Biochemist: The target is a DUF427 domain-containing protein from Burkholderiaceae.

Target sequence: MSDASTSEQKPGGHTIVIHENSHRVRVIHGGVTMADTQAALTLCETGLPDVVYFPREHVNMARLERSTHSSHCPFKGDASYFHLRTEDGLIENAVWSYEAPFEQVGQIKGYLAFYTSRVDRIDQTS

Starting nanobody sequence: QVQLQESGGGLVQAGGSLRLSCAASGSILRFHIMGWYRQAPGKEREFVAAITIGGGTKYRDSVKGRFTISRDNAKNTVYLQMNSLKPEDTAVYYCAAQDYLTGGPHLYWGQGTQVTVSS

Predicted starting complex, target first:
């Protein structure tokens, strides 16, 4: 039986490249460090700004609450989401992860990414 | 606020053709991916076709060779040309877009247009 319903086609002029990011990268919100790593990945995709993906073990998971929201990307797979818990309540769906990404982006499996508009800042220092 | 509006659905005989349109309320150059999904009664919504800002396309295998997605940046519209239609293509077709400005994978959805293929 072929897997025709899930077959990938190479997009014309569309690329995804994943780089190791050895800089110290932190996510800060409300004076709280939500993530802090020197082992991030930077995903570069045609037509999008670069996205920093954090290893789950370097994210403050106590401040995350699993969401029932999901979305589909035809190139990366199904994204699942987390809410960000703050002293003022939940910031809904502020964080996403691909728990079962397509093979071409398997490196980001289980990593977490943050909406830059839903956190105070993401710092990158040398 | 992003608004997407589909048109072009209707009733067609098997073997026939339809062209769906999805008009955006603003420039489609701000959408990294635009595409089409469909949902038949009692089934989960499923991916049909997508086009990226760079012109790359992807199709569900069951429609490849029969459906073509395209974009017209000047009209801020994405099209789905559907040929050789089969009764199993009957569904509500939804336009979806991933907004470049939000930085994440969230999709904006249209309200849907019905396609019915009679035998």
């Amino acid at each position: 039986m072929s897997d025709a319903s899930t077959s990938e086609q190479k997009p014309g002029g569309h690329t995804i490249v994943i780089h190791e990011n050895s800089h110290r990268v932190r996510v800060i919100h409300g004076g709280v460090t939500m993530a802090d790593t020197q082992a991030a990945l930077t995903l570069c995709e045609t037509g999008l700004p670069d996205v920093v993906y954090f290893p789950r073990e370097h994210v403050n998971m106590a401040r995350l609450e699993r969401s029932t929201h999901s979305s589909h990307c035809p190139f990366k797979g199904d994204a699942s989401y987390f809410h960000l818990r703050t002293e003022d309540g939940l910031i809904e769906n502020a964080v996403w992860s691909y728990e079962a990404p397509f093979e071409q982006v398997g490196q980001i499996k289980g990593y977490l990414a943050f909406y830059t508009s839903r956190v105070d800042r993401i710092d990158q220092t040398s | 606020q992003v608004q997407l509006q589909e048109s072009g659905g209707g009733l067609v005989q098997a073997g026939g053709s339809l062209r769906l349109s999805c008009a955006a309320s603003g420039s489609i150059l701000r959408f990294h991916i635009m595409g089409w999904y469909r949902q038949a009664p009692g089934k989960e919504r499923e991916f049909v076709a997508a086009i990226t800002i760079g012109g790359g396309t992807k199709y569900r295998d069951s429609v490849k060779g029969r459906f073509t997605i395209s974009r017209d940046n000047a009209k801020n519209t994405v099209y789905l040309q559907m040929n050789s239609l089969k009764p199993e293509d009957t569904a509500v077709y939804y336009c979806a877009a991933q907004d470049y400005l939000t930085g994440g994978p969230h999709l904006y959805w249209g309200q849907g247009t019905q396609v019915t293929v009679s035998s």

Structural biologist: All the structures and outcomes here are computational predictions, judged at the binding interface rather than measured.

Biochemist: What does G104A do in the binder's CDR3?

Structural biologist: It is expected to hurt badly. Glycine only grazes target W96 and Y115. Alanine rests against them, but the backbone of binder H106 loses its hydrogen bonds to target Y81 and Y115. Even a methyl group may be enough to displace the loop.

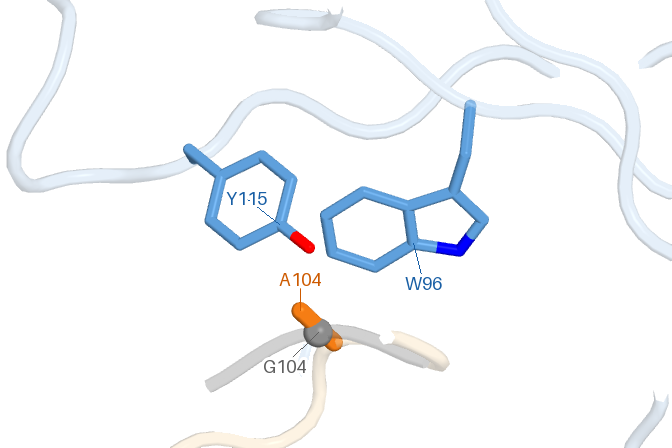
G104A beside target W96 and Y115, with the old side chain in gray, the new one in orange and target residues in blue. These views use one predicted model apiece and draw its polar contacts as dashes; only those that persist from model to model count as bonds in the text.

Biochemist: And Y100L, in the same loop?

Structural biologist: That is expected to hurt. Tyrosine lies across target G47, L48 and P49, whereas leucine reaches only L48. Binder H32 also loses its hydrogen bonds to target E45 and T46, although binder P105 gains one to target Y115. In this background, the ring may help seat the neighboring loops.

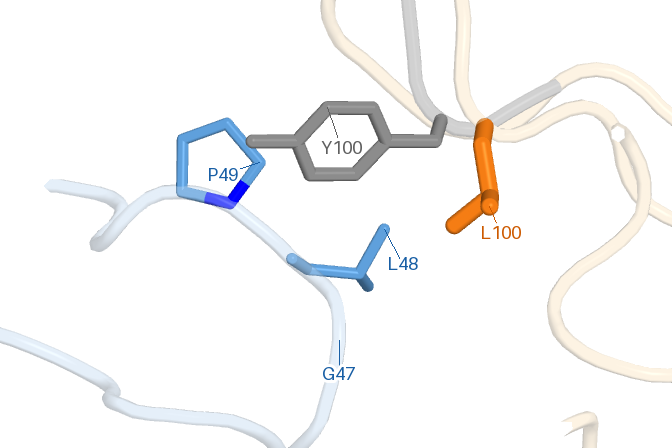
Y100L beside target G47, L48 and P49.

Biochemist: What about G104W?

Structural biologist: It is expected to hurt severely. Where glycine sits lightly against target W96 and Y115, tryptophan leaves the binder without a reliable predicted placement. There is probably no room for its rings.

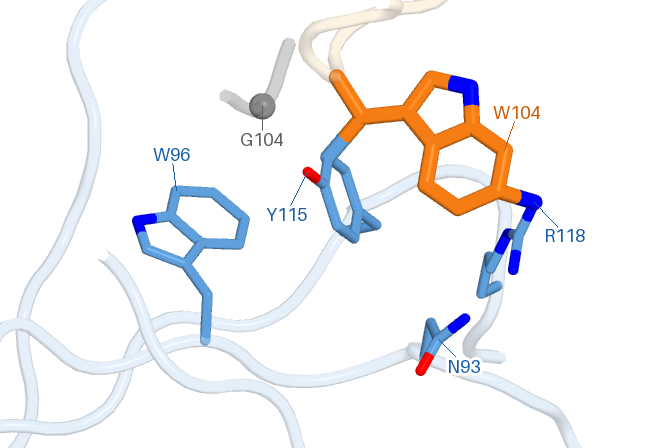
G104W with target N93, W96, Y115 and R118.

Biochemist: How does G56M fare in CDR2?

Structural biologist: Little change is expected, so the start remains the best design so far. Glycine's backbone hydrogen bond to target G12 gives way to methionine contacts with target Q9, H14 and F75, apparently an even trade.

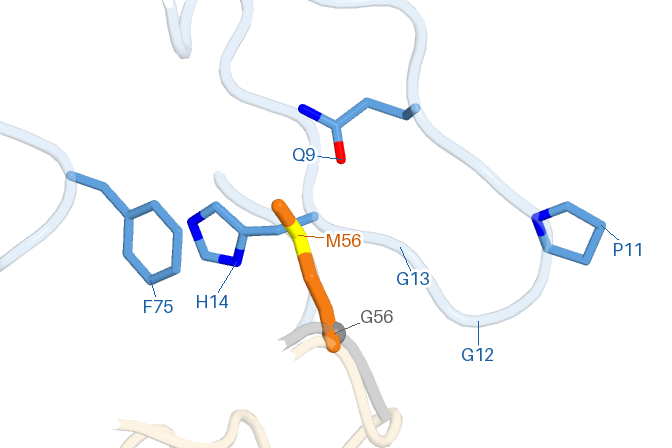
G56M near target Q9, G12, H14 and F75.

Biochemist: What happens with H32Q/I53H/H106F?

Structural biologist: Together they are expected to hurt. Binder Q32 keeps the hydrogen bond to target T46 but loses E45, and position 53 gives up its faint contact with target G47. The backbone of binder residue 106 switches from target Y81 and Y115 to S71 and H72, while its new ring meets target P74. The binder shifts, and its P105 loses a hydrogen bond to target S71. Rearranging CDR3 may be the cost, but no single substitution can be blamed.

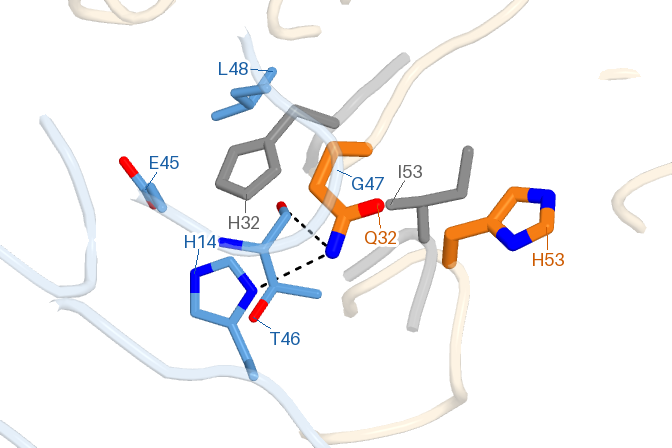
H32Q/I53H near target E45, T46, G47 and L48.

Biochemist: And H32L alone, in CDR1?

Structural biologist: It is expected to be about neutral and is not kept. Leucine still touches target L48 but cannot make histidine's hydrogen bonds to target E45 and T46, and binder I33 loses contact with target P74. Those hydrogen bonds seem dispensable here.

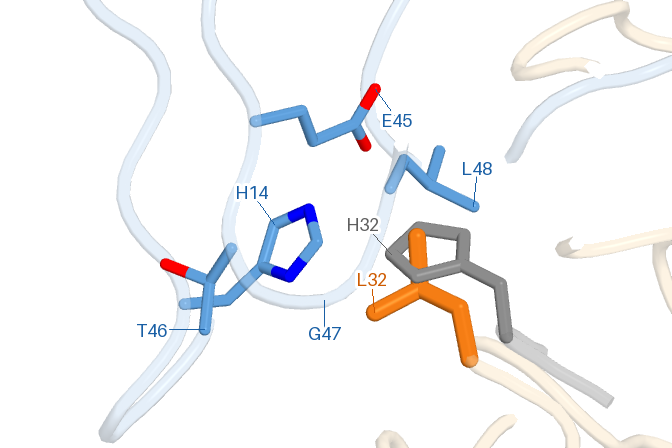
H32L beside target E45, T46 and L48.

Biochemist: What about H32V/I33M/I53Q?

Structural biologist: No real difference is expected, so the start stands. Binder V32 trades histidine's hydrogen bonds for nonpolar contact with target G47 and L48. Binder M33 keeps target P74 but loses F75, and binder Q53 finds no lasting partner.

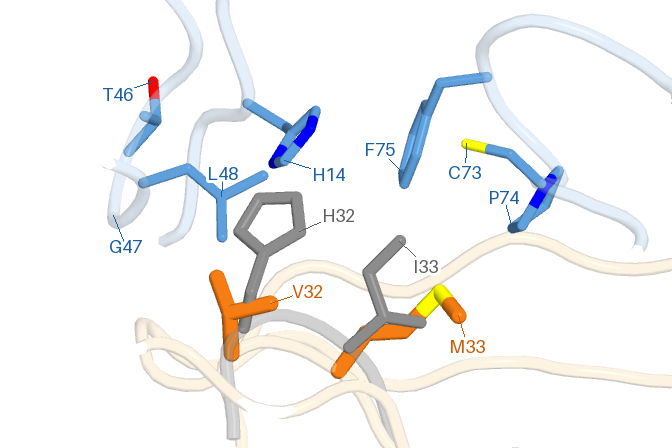
H32V/I33M with target G47, L48, P74 and F75.

Biochemist: The next step is I33L/G54V/Y100L. How does it compare?

Structural biologist: It is expected to help, and becomes the best design so far. Binder L33 retains isoleucine's contacts with target P74 and F75, while binder L100 keeps only target G47. In CDR2, a glycine that skims target G12 becomes a valine nestled against target H14 and T46. That added packing is a plausible source of the gain, though this step does not separate the substitutions.

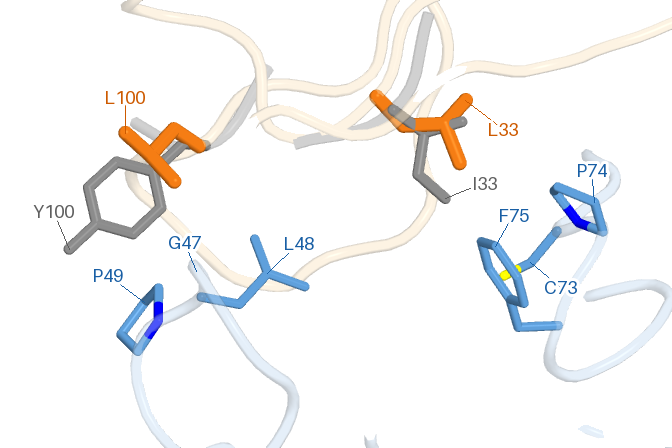
I33L/Y100L with target G47, L48, P49, P74 and F75.

Biochemist: On that design, what does G104P do?

Structural biologist: It is expected to hurt greatly, and the prediction settles on no dependable complex. Proline adds bulk near target W96 and Y115 and restricts the backbone. Taken with alanine and tryptophan, this suggests the position needs glycine's small size, its backbone freedom, or both.

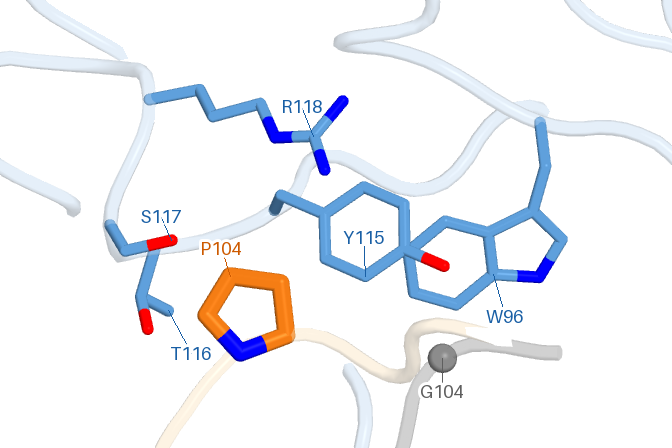
G104P laid onto the earlier design's pose, near target W96 and Y115.

Biochemist: What if tyrosine returns, with L100Y?

Structural biologist: The expected effect is negligible, so leucine stays. Contact simply moves from target G47 to L48. Tyrosine's advantage in the starting design thus seems to depend on its surroundings, and the earlier gain probably comes from I33L, G54V or both.

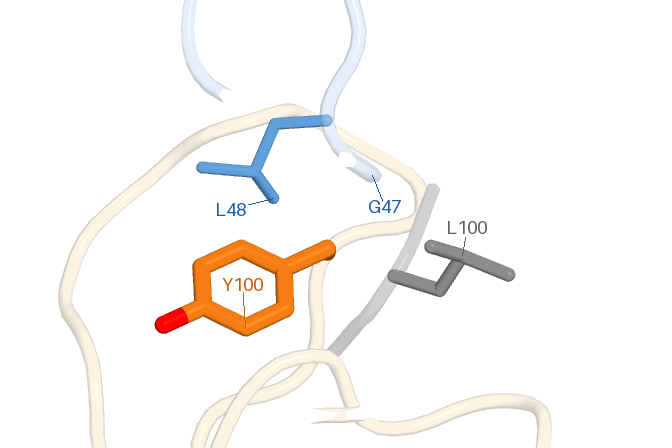
L100Y beside target G47 and L48.

Biochemist: How about R30S in CDR1?

Structural biologist: This one is expected to help and is carried forward. It replaces a long, positive side chain with a small polar one, but neither holds a contact with the target, so the contacts do not explain the gain.

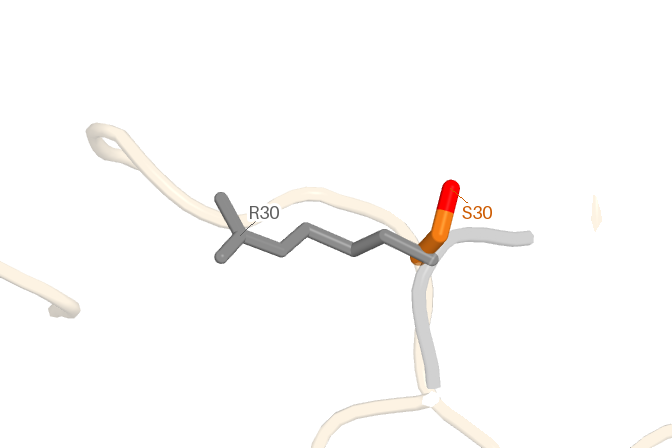
R30S, with no target residue close enough to be drawn.

Biochemist: And T102I in CDR3?

Structural biologist: It is expected to hurt. Both side chains lean on target Y115, but binder H106 loses a hydrogen bond to target H69, even as binder L100 picks up contact with target G47. Swapping threonine's hydroxyl for a larger, nonpolar group may disturb the loop's fit.

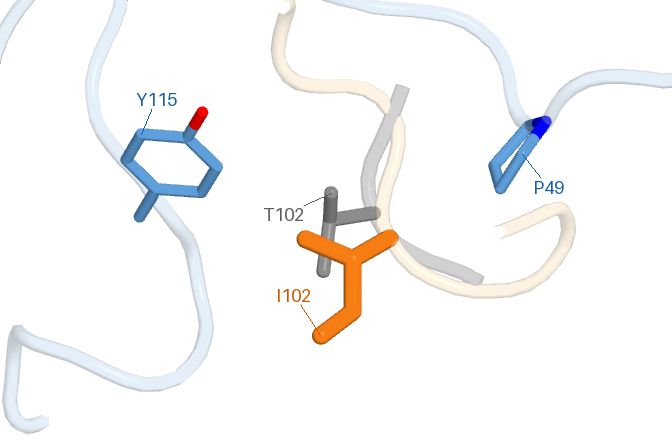
T102I with target P49 and Y115.

Biochemist: What comes of G56N/L101F/L107N?

Structural biologist: The combination is expected to hurt. Positions 56 and 107, previously only brushing the target, now hydrogen bond to its backbone at G13 and H72 respectively, while position 101 stays at the fringe of target P49. Meanwhile binder H32 loses its bond to target E45, and binder L33 and V54 come away from target F75 and H14 respectively. The new polar contacts may not repay the lost packing, though the individual effects are unresolved.

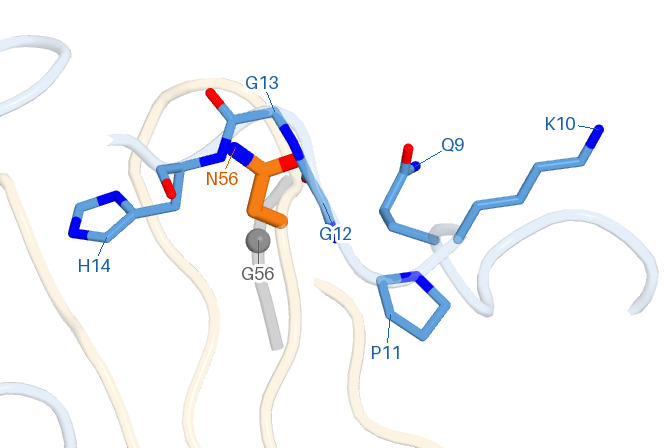
G56N near target G12, G13 and H14.

Biochemist: What does L29D do in CDR1?

Structural biologist: It is expected to help, and joins the best design so far. Neither leucine nor aspartate consistently touches the target, so again the contacts offer no explanation. Like R30S, it lowers the binder's net charge, but that may be coincidence.

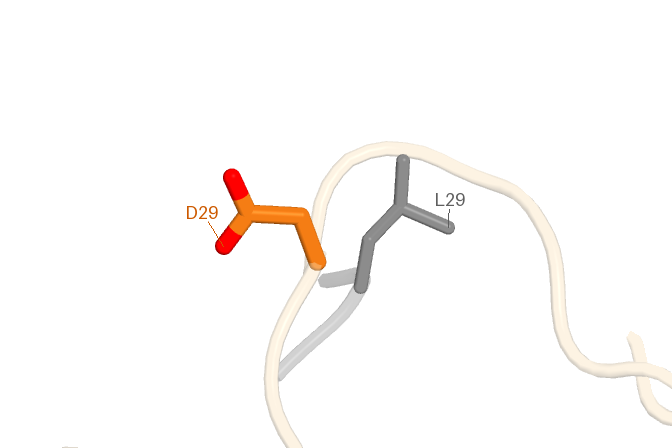
L29D, with no target residue near enough to be shown.

Biochemist: And going back to glycine with V54G?

Structural biologist: That is expected to hurt, so valine stays. Packing against target H14 and T46 disappears, leaving a glancing contact with target G12. This step isolates position 54 and supports the idea that valine contributes by filling that space.

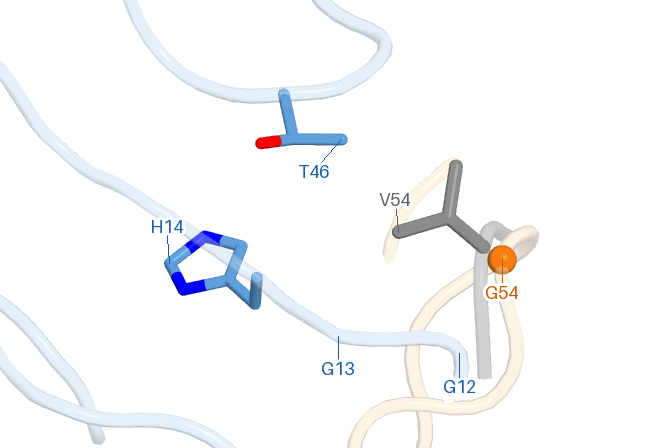
V54G with target G12, H14 and T46.

Biochemist: How does P105I fare in CDR3?

Structural biologist: It is expected to hurt badly. Proline sits against target A79 and W96, with its backbone hydrogen bonded to target S71. With isoleucine, the binder's position is too uncertain to assign contacts, so being hydrophobic is apparently not enough.

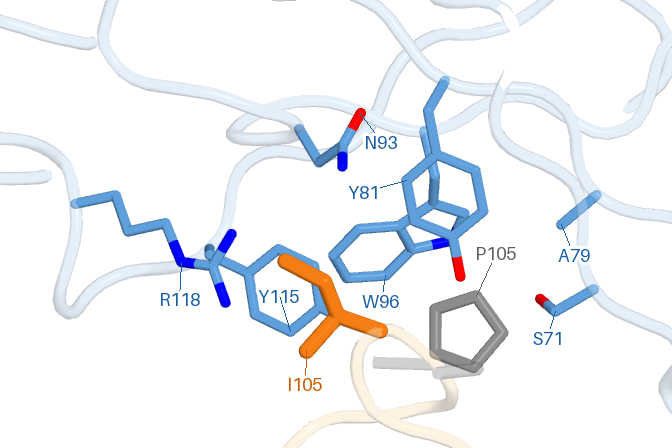
P105I laid onto the earlier design's pose, near target S71, A79 and W96.

Biochemist: What about L101H/G103R/P105T?

Structural biologist: These are expected to hurt severely, and no trustworthy arrangement emerges. Beforehand, binder L101 grazes target P49, and binder G103 lies lightly against target L48, P49, V51 and W96. Arginine could crowd that nonpolar patch, and threonine removes the proline ring, but their shares cannot be separated from each other or from histidine's.

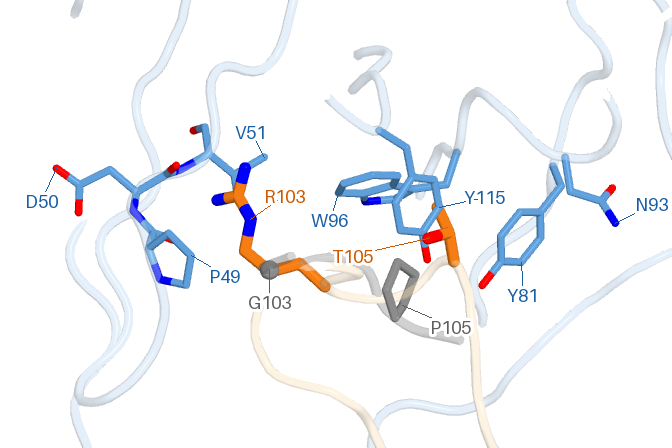
G103R/P105T laid onto the earlier design's pose, near target P49, V51, Y81 and W96.

Biochemist: And P105Q by itself?

Structural biologist: It too is expected to hurt greatly. Proline's fit against target A79 and W96 gives way to a complex that cannot be modelled with confidence. Since polar and nonpolar replacements both fare poorly, the compact ring and its hold on the backbone probably matter.

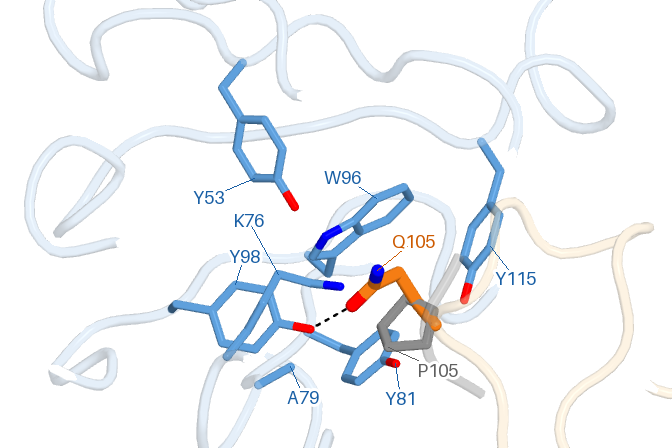
P105Q with target A79, Y81, W96 and Y115.

Biochemist: Which design ranks best overall?

Structural biologist: The one carrying L29D/R30S/I33L/G54V/Y100L. Together these substitutions are expected to help greatly relative to the start, and the interface is predicted with confidence.

Its sequence: QVQLQESGGGLVQAGGSLRLSCAASGSIDSFHLMGWYRQAPGKEREFVAAITIVGGTKYRDSVKGRFTISRDNAKNTVYLQMNSLKPEDTAVYYCAAQDLLTGGPHLYWGQGTQVTVSS

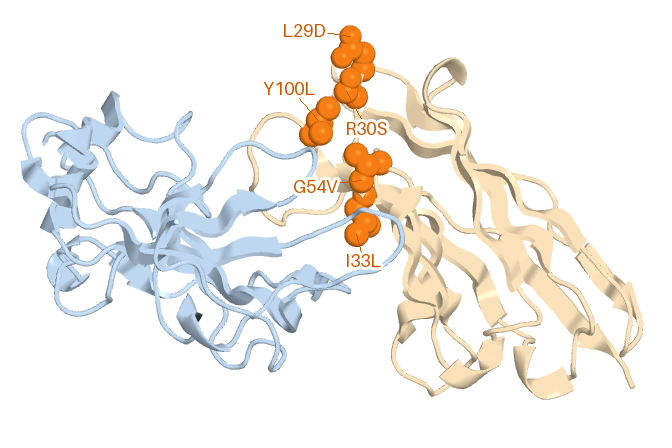
The whole final complex, with the target in pale blue, the binder in pale orange and side chains that differ from the start as orange spheres.

Biochemist: So what does this target want from a binder?

Structural biologist: The predictions favor a CDR3 that keeps G104 and P105 beside target W96, with T102 against target Y115. That arrangement supports backbone hydrogen bonds from binder P105 to target S71 and from binder H106 to target Y81 and Y115, while the H106 side chain reaches target H69.

They also favor covering target H72, P74 and F75 with the binder's aromatic Y37 and F47, aliphatic L33 and long K58, which also hydrogen bonds to the backbone of target P74. Binder T52 meets target H14 and F75, though of these binder positions only 33 is varied here. A small, branched valine at binder position 54 adds useful packing on target H14 and T46, and binder D29 and S30 are preferred for reasons the contacts do not reveal.

Binder position 32 tolerates a nonpolar side chain against target L48, position 56 accepts methionine, and position 100 takes leucine or tyrosine once L33 and V54 are present. The predictions discourage gaining polar contacts at the expense of existing packing, putting isoleucine at binder position 102 and, most strongly, replacing binder G104 or P105.